Scientist: The starting design is a nanobody, and its target is a DUF305 domain-containing protein from Methylobacteriaceae.

Target: MQGGEHSRGMQGGSMQGMQGQSAQGMQGMTMQNMNQVQQEFHASMQKMNQEMMQGMMDPDPGKAWMKQMIAHHQGAVEMSEIVLKHSKDDDVVKEARKTKEQNEKDMKELQAELRRKER

Starting nanobody: QVQLVESGGGLVQPGGSLRLSCAASGFTISFAAMGWYRQAPGKQRELVARFTRYGSIEYADSVKGRFTISGDNAKNTVYLQMNSLKPEDTAVYYCNAEVWDLSRGGETYNYWGQGTQVTVSS

Computed backbone of the complex, before any changes:
């Protein structure tokens, strides 16, 4: 089974009818209909999902949980980086910076614990 | 085994252009952060251009508007198009990959190519 690979973040595109779309509507959307920021979010979310599914396959449920959470934290860091690059809203920037820092810390703690259990 | 092989350097006059290539093997570039760095004699290695795993692009201020980083997933290759070259762009240019791999504990691993010389001289 192959994961879908679409164009990476290119120059921004015009998006018609995107506001307020449900999760179901997003399944039918192509990369060509997203602006640059939406393309970056989409790419990060796709990789996070693929990596969480990879992690869940560990036969040890504790390790599976740790791997899924590490991938989840990496995705949260990336989505925070995206908004920090593209937003000028001071309240959003403050919250995204806090979120990024906490997820980086939590991810490092889990990485260290996973290393100990794989030794 | 991860390998990065740079090519495309050379001697060029001021105002000229070069295109550098970095052929990657052992990982898929779309899942890595890929970048170009350069080091002039007697100076520290510095970022030139980089894109993240999610496609965000960063350029050093000194090259903005003149250099363009891009990737070709089918060839697993990253490019640096360098236009309007100046003598201060003279350096060895290195390809870098930051590879994040959950099967290896979710750690980031950095890989470097051998470098390719760019010389801008009249």
């Amino acid at each position: 089974m192959q994961g879908g690979e679409h164009s990476r973040g290119m120059q921004g595109g015009s998006m018609q009818g995107m506001q307020g779309q449900s999760a179901q509507g997003m399944q039918g959307m192509t990369m060509q209909n997203m602006n640059q920021v939406q393309q970056e979010f989409h790419a990060s979310m796709q990789k996070m999902n693929q990596e969480m599914m990879q992690g869940m396959m560990d036969p040890d449920p504790g390790k599976a949980w740790m791997k899924q959470m590490i991938a989840h934290h990496q995705g949260a860091v990336e989505m925070s980086e995206i908004v920090l690059k593209h937003s000028k809203d001071d309240d959003v920037v403050k919250e995204a910076r806090k979120t990024k820092e906490q997820n980086e810390k939590d991810m490092k703690e889990l990485q260290a614990e996973l290393r100990r259990k794989e030794r | 085994q991860v390998q990065l092989v740079e090519s495309g350097g050379g001697l060029v006059q001021p105002g000229g252009s070069l295109r550098l290539s970095c052929a990657a093997s052992g990982f898929t570039i779309s899942f890595a952060a890929m970048g170009w760095y350069r080091q002039a004699p007697g100076k520290q290695r510095e970022l030139v251009a980089r894109f993240t795993r999610y496609g965000s692009i960063e350029y050093a201020d000194s090259v903005k508007g003149r250099f363009t980083i891009s990737g070709d997933n089918a060839k697993n290759t990253v490019y640096l198009q360098m236009n309007s070259l100046k003598p201060e762009d003279t350096a060895v240019y290195y390809c870098n990959a930051e590879v994040w791999d959950l099967s290896r504990g979710g750690e980031t691993y950095n890989y470097w190519g051998q470098g390719t010389q760019v010389t801008v001289s009249s």

Numbering runs sequentially along each chain, with no antibody scheme. How does the nanobody sit?

Colleague: All structures and binding effects here are computed, not measured. The three CDR loops lie against target helices. In CDR1, the S30 backbone hydrogen-bonds to target K47, and F31 rests against K47 and Q50. In CDR2, R53 forms salt bridges with target E51 and E78, Y54 lies beside E78 and I82, and S56 and I57 hydrogen-bond to K85. In CDR3, W100 and L102 cover the area around target I70, G106 bonds to Q111, and E107 pairs with R115.

Scientist: That is the baseline, then. The first step is I29T/G105Y/G106M. I29 has no stable contact, G105 grazes target I70, Q111 and L114, and the G106 backbone hydrogen-bonds to Q111. What happens?

Colleague: The combination is predicted to weaken binding, and no reliable pose emerges. Replacing neighboring glycines with large residues may restrict CDR3, but the substitutions can't be judged separately.

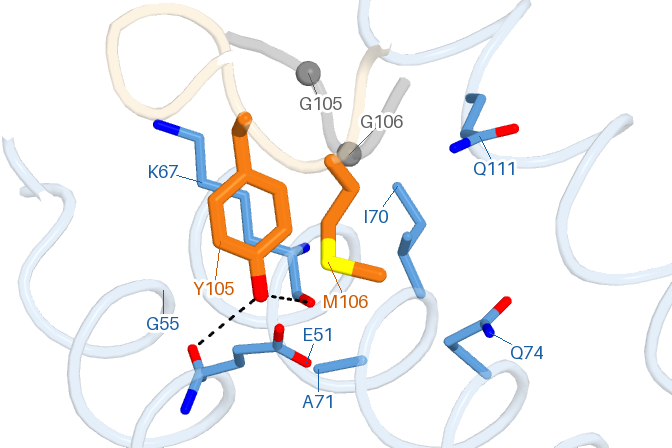
G105Y/G106M near target I70, Q74 and Q111, with old side chains in gray, new ones in orange and target residues in blue. The close-ups each come from a single predicted structure, whose polar contacts are dashed; a bond that most other predictions lack is treated as absent in the text.

Scientist: What about S30G/Y54I/S103D? The S30 backbone bonds to target K47, and S103 brushes Q54. Y54 lies against target E40, S44, E78 and I82 and hydrogen-bonds to E81.

Colleague: Computed binding goes down, and the placement becomes uncertain. Y54I is a plausible cause, since isoleucine has neither the broad ring nor the hydroxyl, though the other changes may contribute.

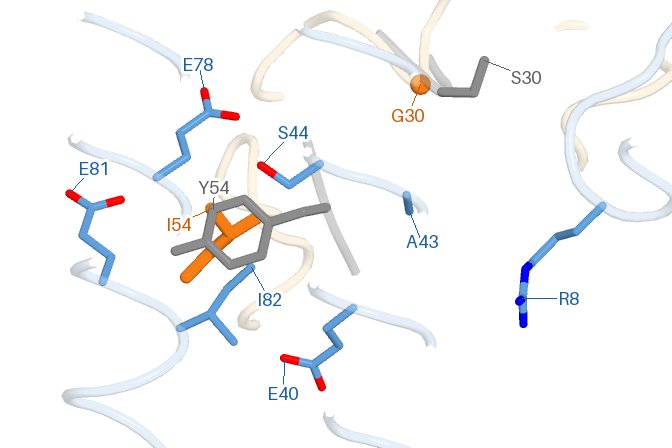
Y54I and S30G, with target E40, S44, E78, E81 and I82.

Scientist: And G106T alone, at the backbone bond to target Q111?

Colleague: It is predicted to be deleterious, with no dependable pose. Threonine keeps the backbone groups, so the difficulty is probably space or shape: glycine can adopt angles that a branched residue can't.

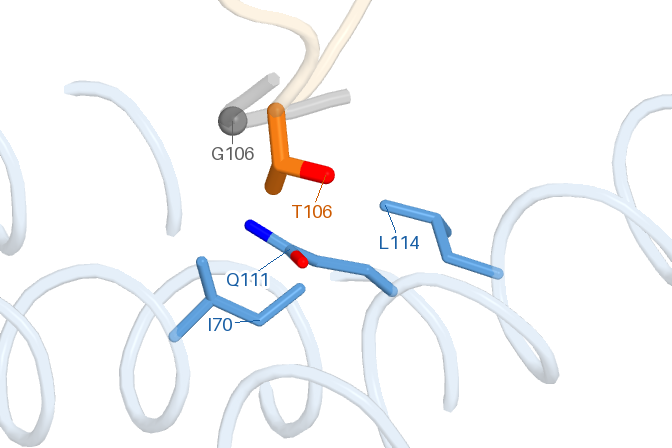
G106T overlaid on the earlier pose, near target I70, Q111 and L114.

Scientist: Next is F31W/I57T/W100L. F31 touches target K47 and Q50, the I57 backbone bonds to K85, and W100 covers E51, I70, A71 and Q74.

Colleague: This is expected to be a stronger binder, and it becomes the baseline. The pose shifts. W31 adds target E51 to its contacts, T57 keeps the K85 bond, and L100 meets I70, Q74 and M107. R53 now also leans against target E78, and T108 hydrogen-bonds to Q111, while S30 loses its K47 bond and L102 leaves Q54. A larger ring in CDR1 and a smaller side chain in CDR3 may seat the loops better, but no substitution earns the credit alone.

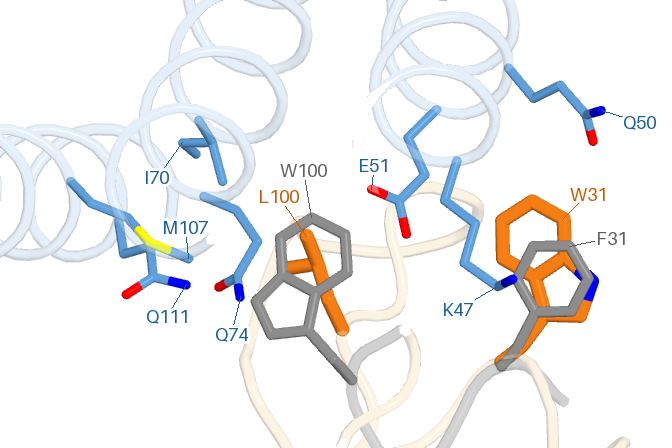
W100L and F31W among target K47, Q50, E51, I70, Q74 and M107.

Scientist: How does G105Q fare? That glycine now only skims target L114 and E118.

Colleague: Computed binding drops sharply, and the nanobody has no convincing placement. Such light contacts don't explain it. Glycine may help shape the loop here.

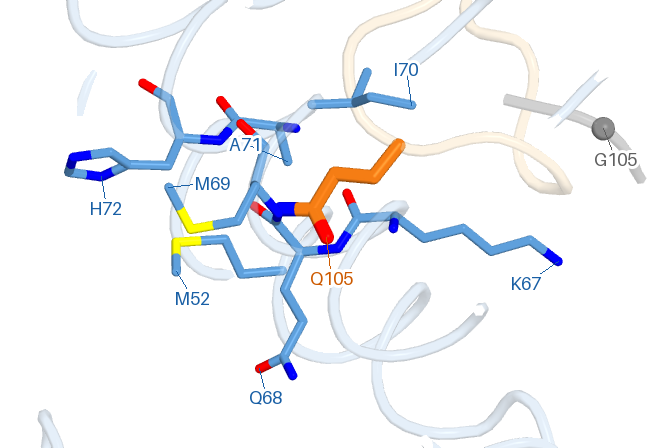
G105Q overlaid on the earlier pose, near target K67, I70 and A71.

Scientist: Consider Y54P/L100F/L102I. Y54 still lies between target E40 and I82, bonded to E81. L100 touches target I70, Q74 and M107, and L102 touches E51, K67 and I70.

Colleague: The set is predicted to be severely damaging, leaving the pose unresolved. Proline removes the aromatic surface and constrains the CDR2 backbone, which could be enough, though the CDR3 changes aren't separated from it.

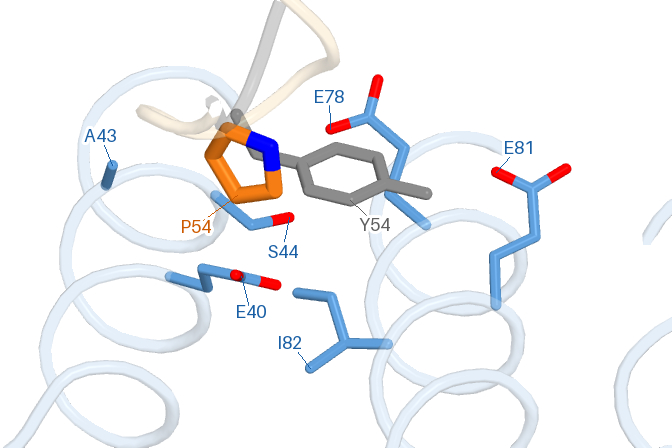
Y54P beside target E40, S44, E78, E81 and I82.

Scientist: What of W31H/G106D/T108F? W31 rests on target K47, Q50 and E51, while G106 and T108 both hydrogen-bond to Q111.

Colleague: That is expected to be a much weaker binder, without a trustworthy pose. Histidine offers less surface than tryptophan, phenylalanine has no hydroxyl, and the glycine is gone. Any of these could matter.

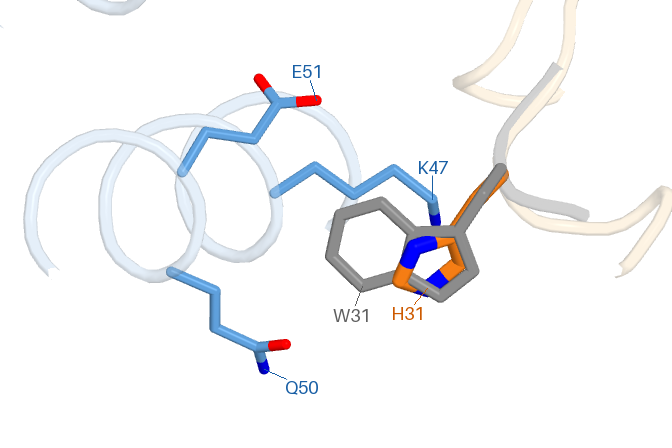
W31H overlaid on the earlier pose, with target K47, Q50 and E51.

Scientist: Suppose the only change is G106L, again where the backbone meets target Q111.

Colleague: It is predicted to weaken binding greatly, and no clear pose forms. Small polar threonine and larger nonpolar leucine each fare poorly alone, which suggests that this spot needs glycine's size or flexibility.

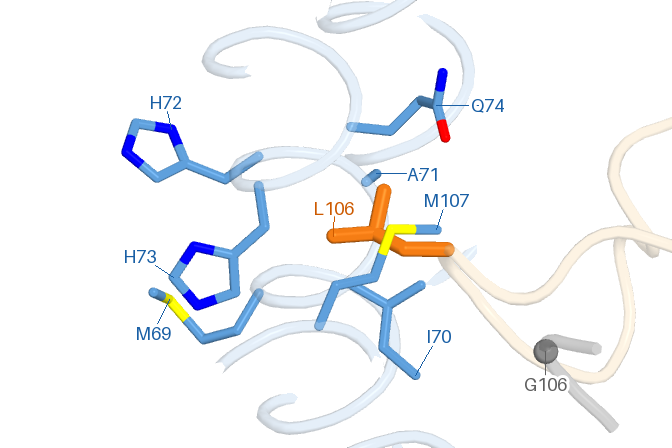
G106L overlaid on the earlier pose, near target I70, Q74 and M107.

Scientist: Now Y54R. The tyrosine's neighbors include target E40, E78 and E81, all acidic.

Colleague: Computed binding falls steeply, and the docking is uncertain. Complementary charge apparently isn't enough. Tyrosine probably fits because it lays a rigid, flat ring against the helices while offering a hydroxyl to E81.

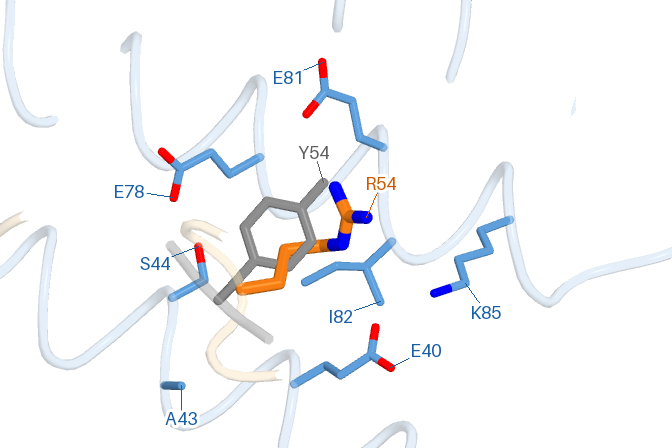
Y54R among target E40, E78, E81, I82 and K85.

Scientist: And L102I by itself? The leucine contacts target E51, K67 and I70.

Colleague: It is predicted to be beneficial and joins the baseline. I102 keeps those contacts and adds target Q54 and A71, although L100 loses I70. The residues are the same size, so branching closer to the backbone likely fits this surface better. That also points to Y54P or L100F as the trouble in the earlier combination.

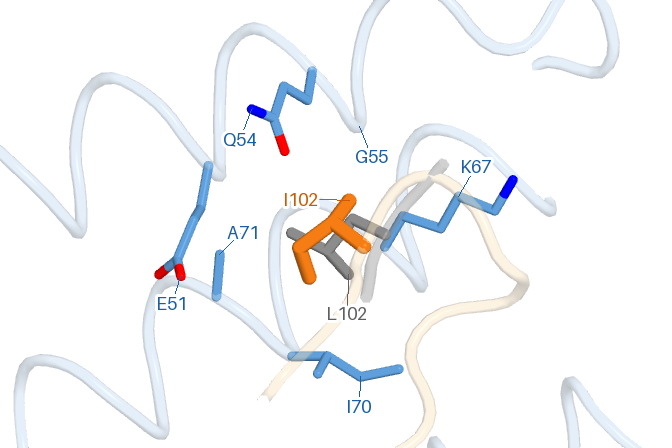
L102I against target E51, Q54, K67, I70 and A71.

Scientist: The next step is R53I/Y54D/G55Y. R53 has salt bridges to target E51 and E78 and a backbone bond to K47. Y54 has its usual contacts around E81, and G55 grazes E40.

Colleague: This is predicted to be highly deleterious, with no settled pose. It removes a positive charge and adds a negative one facing an acidic patch, so repulsion is plausible, on top of losing the ring at 54.

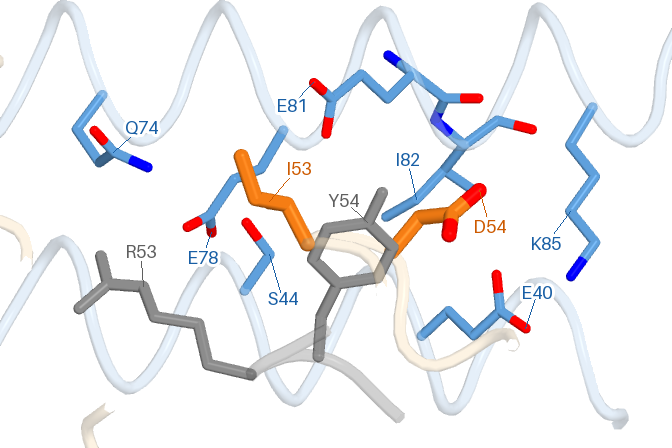
R53I/Y54D overlaid on the earlier pose, with target E40, E78, E81 and I82.

Scientist: What about S103E/G105T/G106D? S103 lightly touches target Q54 and K67, G105 skims K67 and L114, and G106 bonds to Q111.

Colleague: It is expected to be a far weaker binder, and its position is unclear. Acidic residues might seem to suit target K67, but both glycines are lost, and replacing either alone is already costly in the predictions.

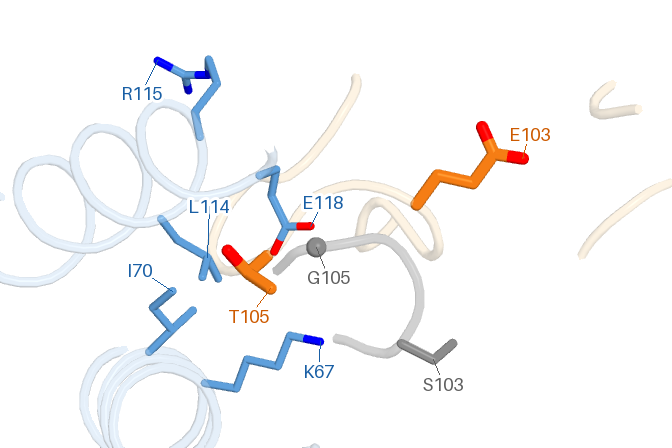
S103E/G105T overlaid on the earlier pose, near target K67, L114, R115 and E118.

Scientist: Then L100V/G105E/T108S. L100 meets target Q74 and M107, G105 brushes K67 and L114, and T108 bonds to Q111.

Colleague: Computed binding goes down a long way, and no pose is reliable. Serine keeps a hydroxyl, so valine's shorter reach or the lost glycine seems a likelier cause, though none is isolated.

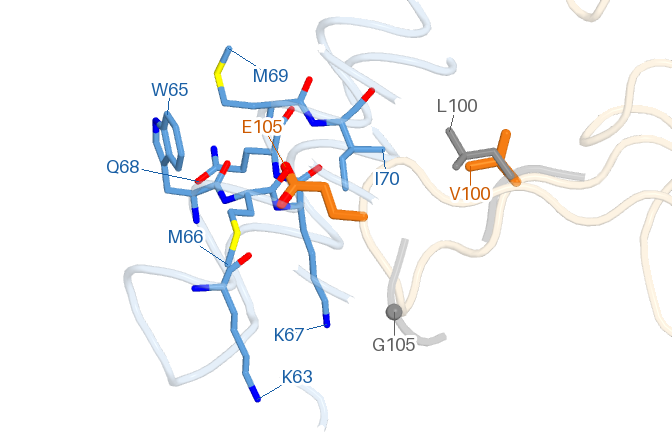
L100V/G105E overlaid on the earlier pose, near target M66, K67 and I70.

Scientist: How about G55S, where the glycine just brushes target E40?

Colleague: It is predicted to weaken binding. Serine makes the same faint contact, so the contacts give no explanation. The CDR2 turn may prefer glycine.

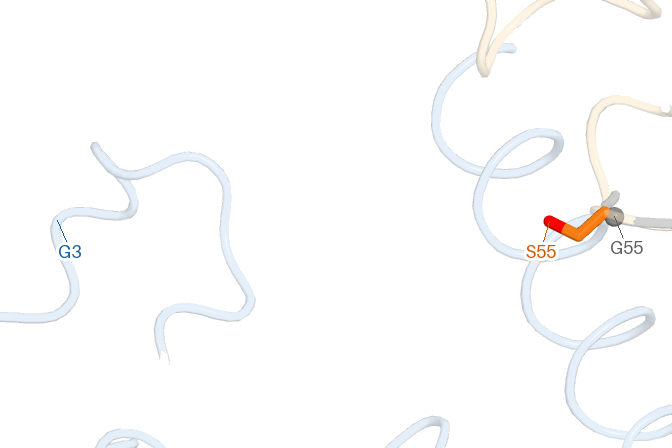
G55S shown with target G3.

Scientist: Take S30D/F51M/R104G. S30 now only grazes target K47, and neither F51 nor R104 has a lasting contact.

Colleague: The combination is predicted to be advantageous and becomes the baseline. The pose shifts, and D30 restores the backbone hydrogen bond to target K47. M51 has no stable target contact, and G104 brushes K67. A negative charge near K47 or a more flexible CDR3 could help, but no salt bridge appears for D30 and the credit can't be divided.

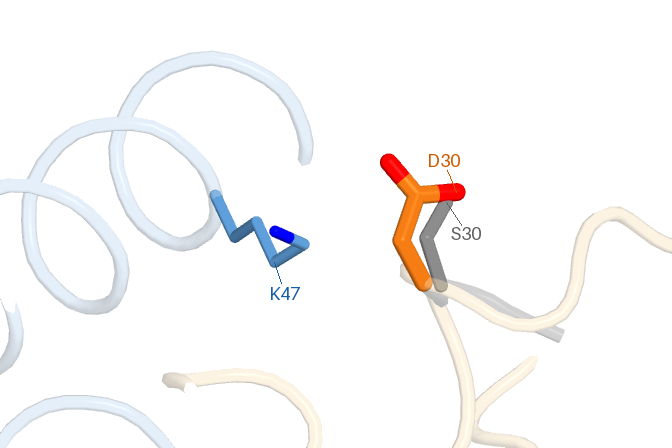
S30D beside target K47.

Scientist: What does L100K/S103L/G105Y do? L100 lies against target Q74 and M107, S103 skims Q54 and K67, and G105 skims K67 and L114.

Colleague: Computed binding goes down, and the nanobody moves. L103 rests against target E51, Q54 and K67, Y105 reaches R115 and E118, and I102 gains Q74 and a backbone bond to Q111. However, K100 has no stable contact, R53 stops leaning on target E78, Y54 leaves E40, and I102 leaves Q54. The new contacts apparently don't repay those losses, and charged lysine may suit the M107 surface poorly. Position 105 can evidently hold a large residue in this altered pose.

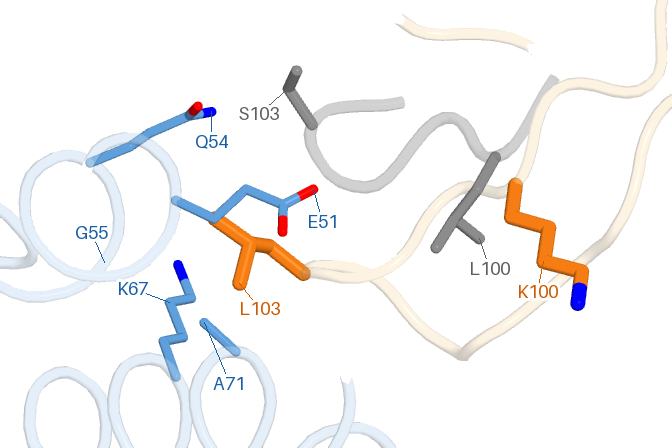
S103L and L100K, with the old binder overlaid on the new pose, near target E51, Q54 and K67.

Scientist: And R53V/Y54N/L100V? R53 pairs with target E51 and E78, Y54 touches E40, S44, E78, E81 and I82, and L100 touches Q74 and M107.

Colleague: It is predicted to be very damaging, with no credible pose. All three side chains shrink, and the loss of both the charge and the ring in CDR2 probably matters.

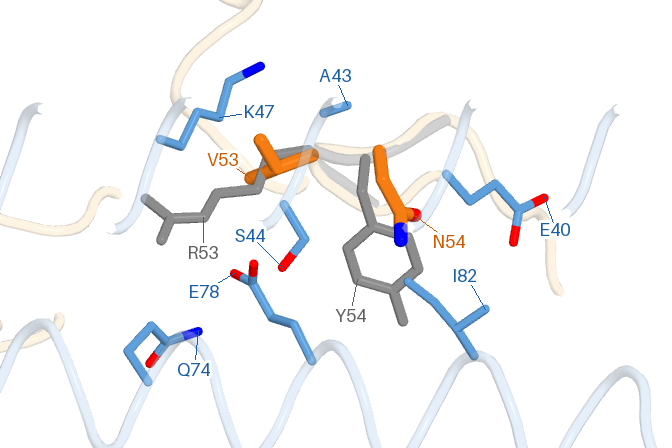
Y54N/R53V overlaid on the earlier pose, with target E40, K47, E78 and I82.

Scientist: Which design comes out best overall?

Colleague: The one carrying S30D/F31W/F51M/I57T/W100L/L102I/R104G. It is expected to be a much stronger binder than the start, and its interface is modelled with confidence.

Final nanobody: QVQLVESGGGLVQPGGSLRLSCAASGFTIDWAAMGWYRQAPGKQRELVARMTRYGSTEYADSVKGRFTISGDNAKNTVYLQMNSLKPEDTAVYYCNAEVLDISGGGETYNYWGQGTQVTVSS

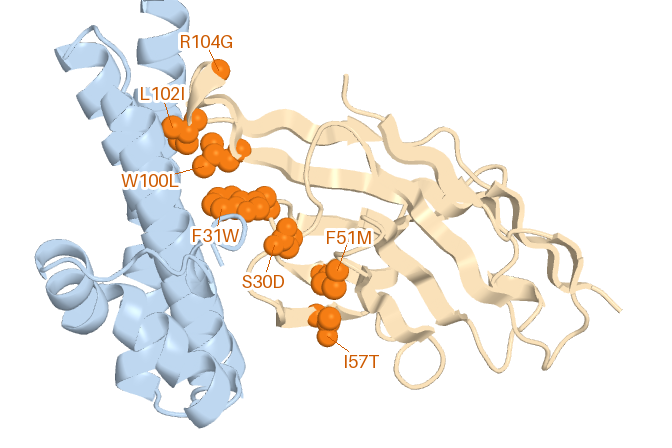
The whole final complex, with the target in pale blue, the binder in pale orange and the side chains that differ from the start as orange spheres.

Scientist: So what does this target want from a binder?

Colleague: In CDR2, the predictions favor a positive R53 between target E51 and E78, and Y54 with its ring against the helices and its hydroxyl toward E81. Positions 56 and 57 supply hydrogen bonds to target K85. In CDR1, they favor a broad aromatic at 31 over target K47, Q50 and E51, and a backbone bond from 30 to K47. In CDR3, they favor medium aliphatic side chains: leucine at 100 against target Q74 and M107, and isoleucine at 102 against E51, Q54, I70 and A71. G106 and T108 hold target Q111, and acidic E107 pairs with R115. Support for D30, W31 and L100 comes only from combined substitutions.

The predictions argue against replacing Y54, even with a complementary charge, against adding side chains at G55, G105 or G106, and against trading established contacts for new ones at the tip of CDR3.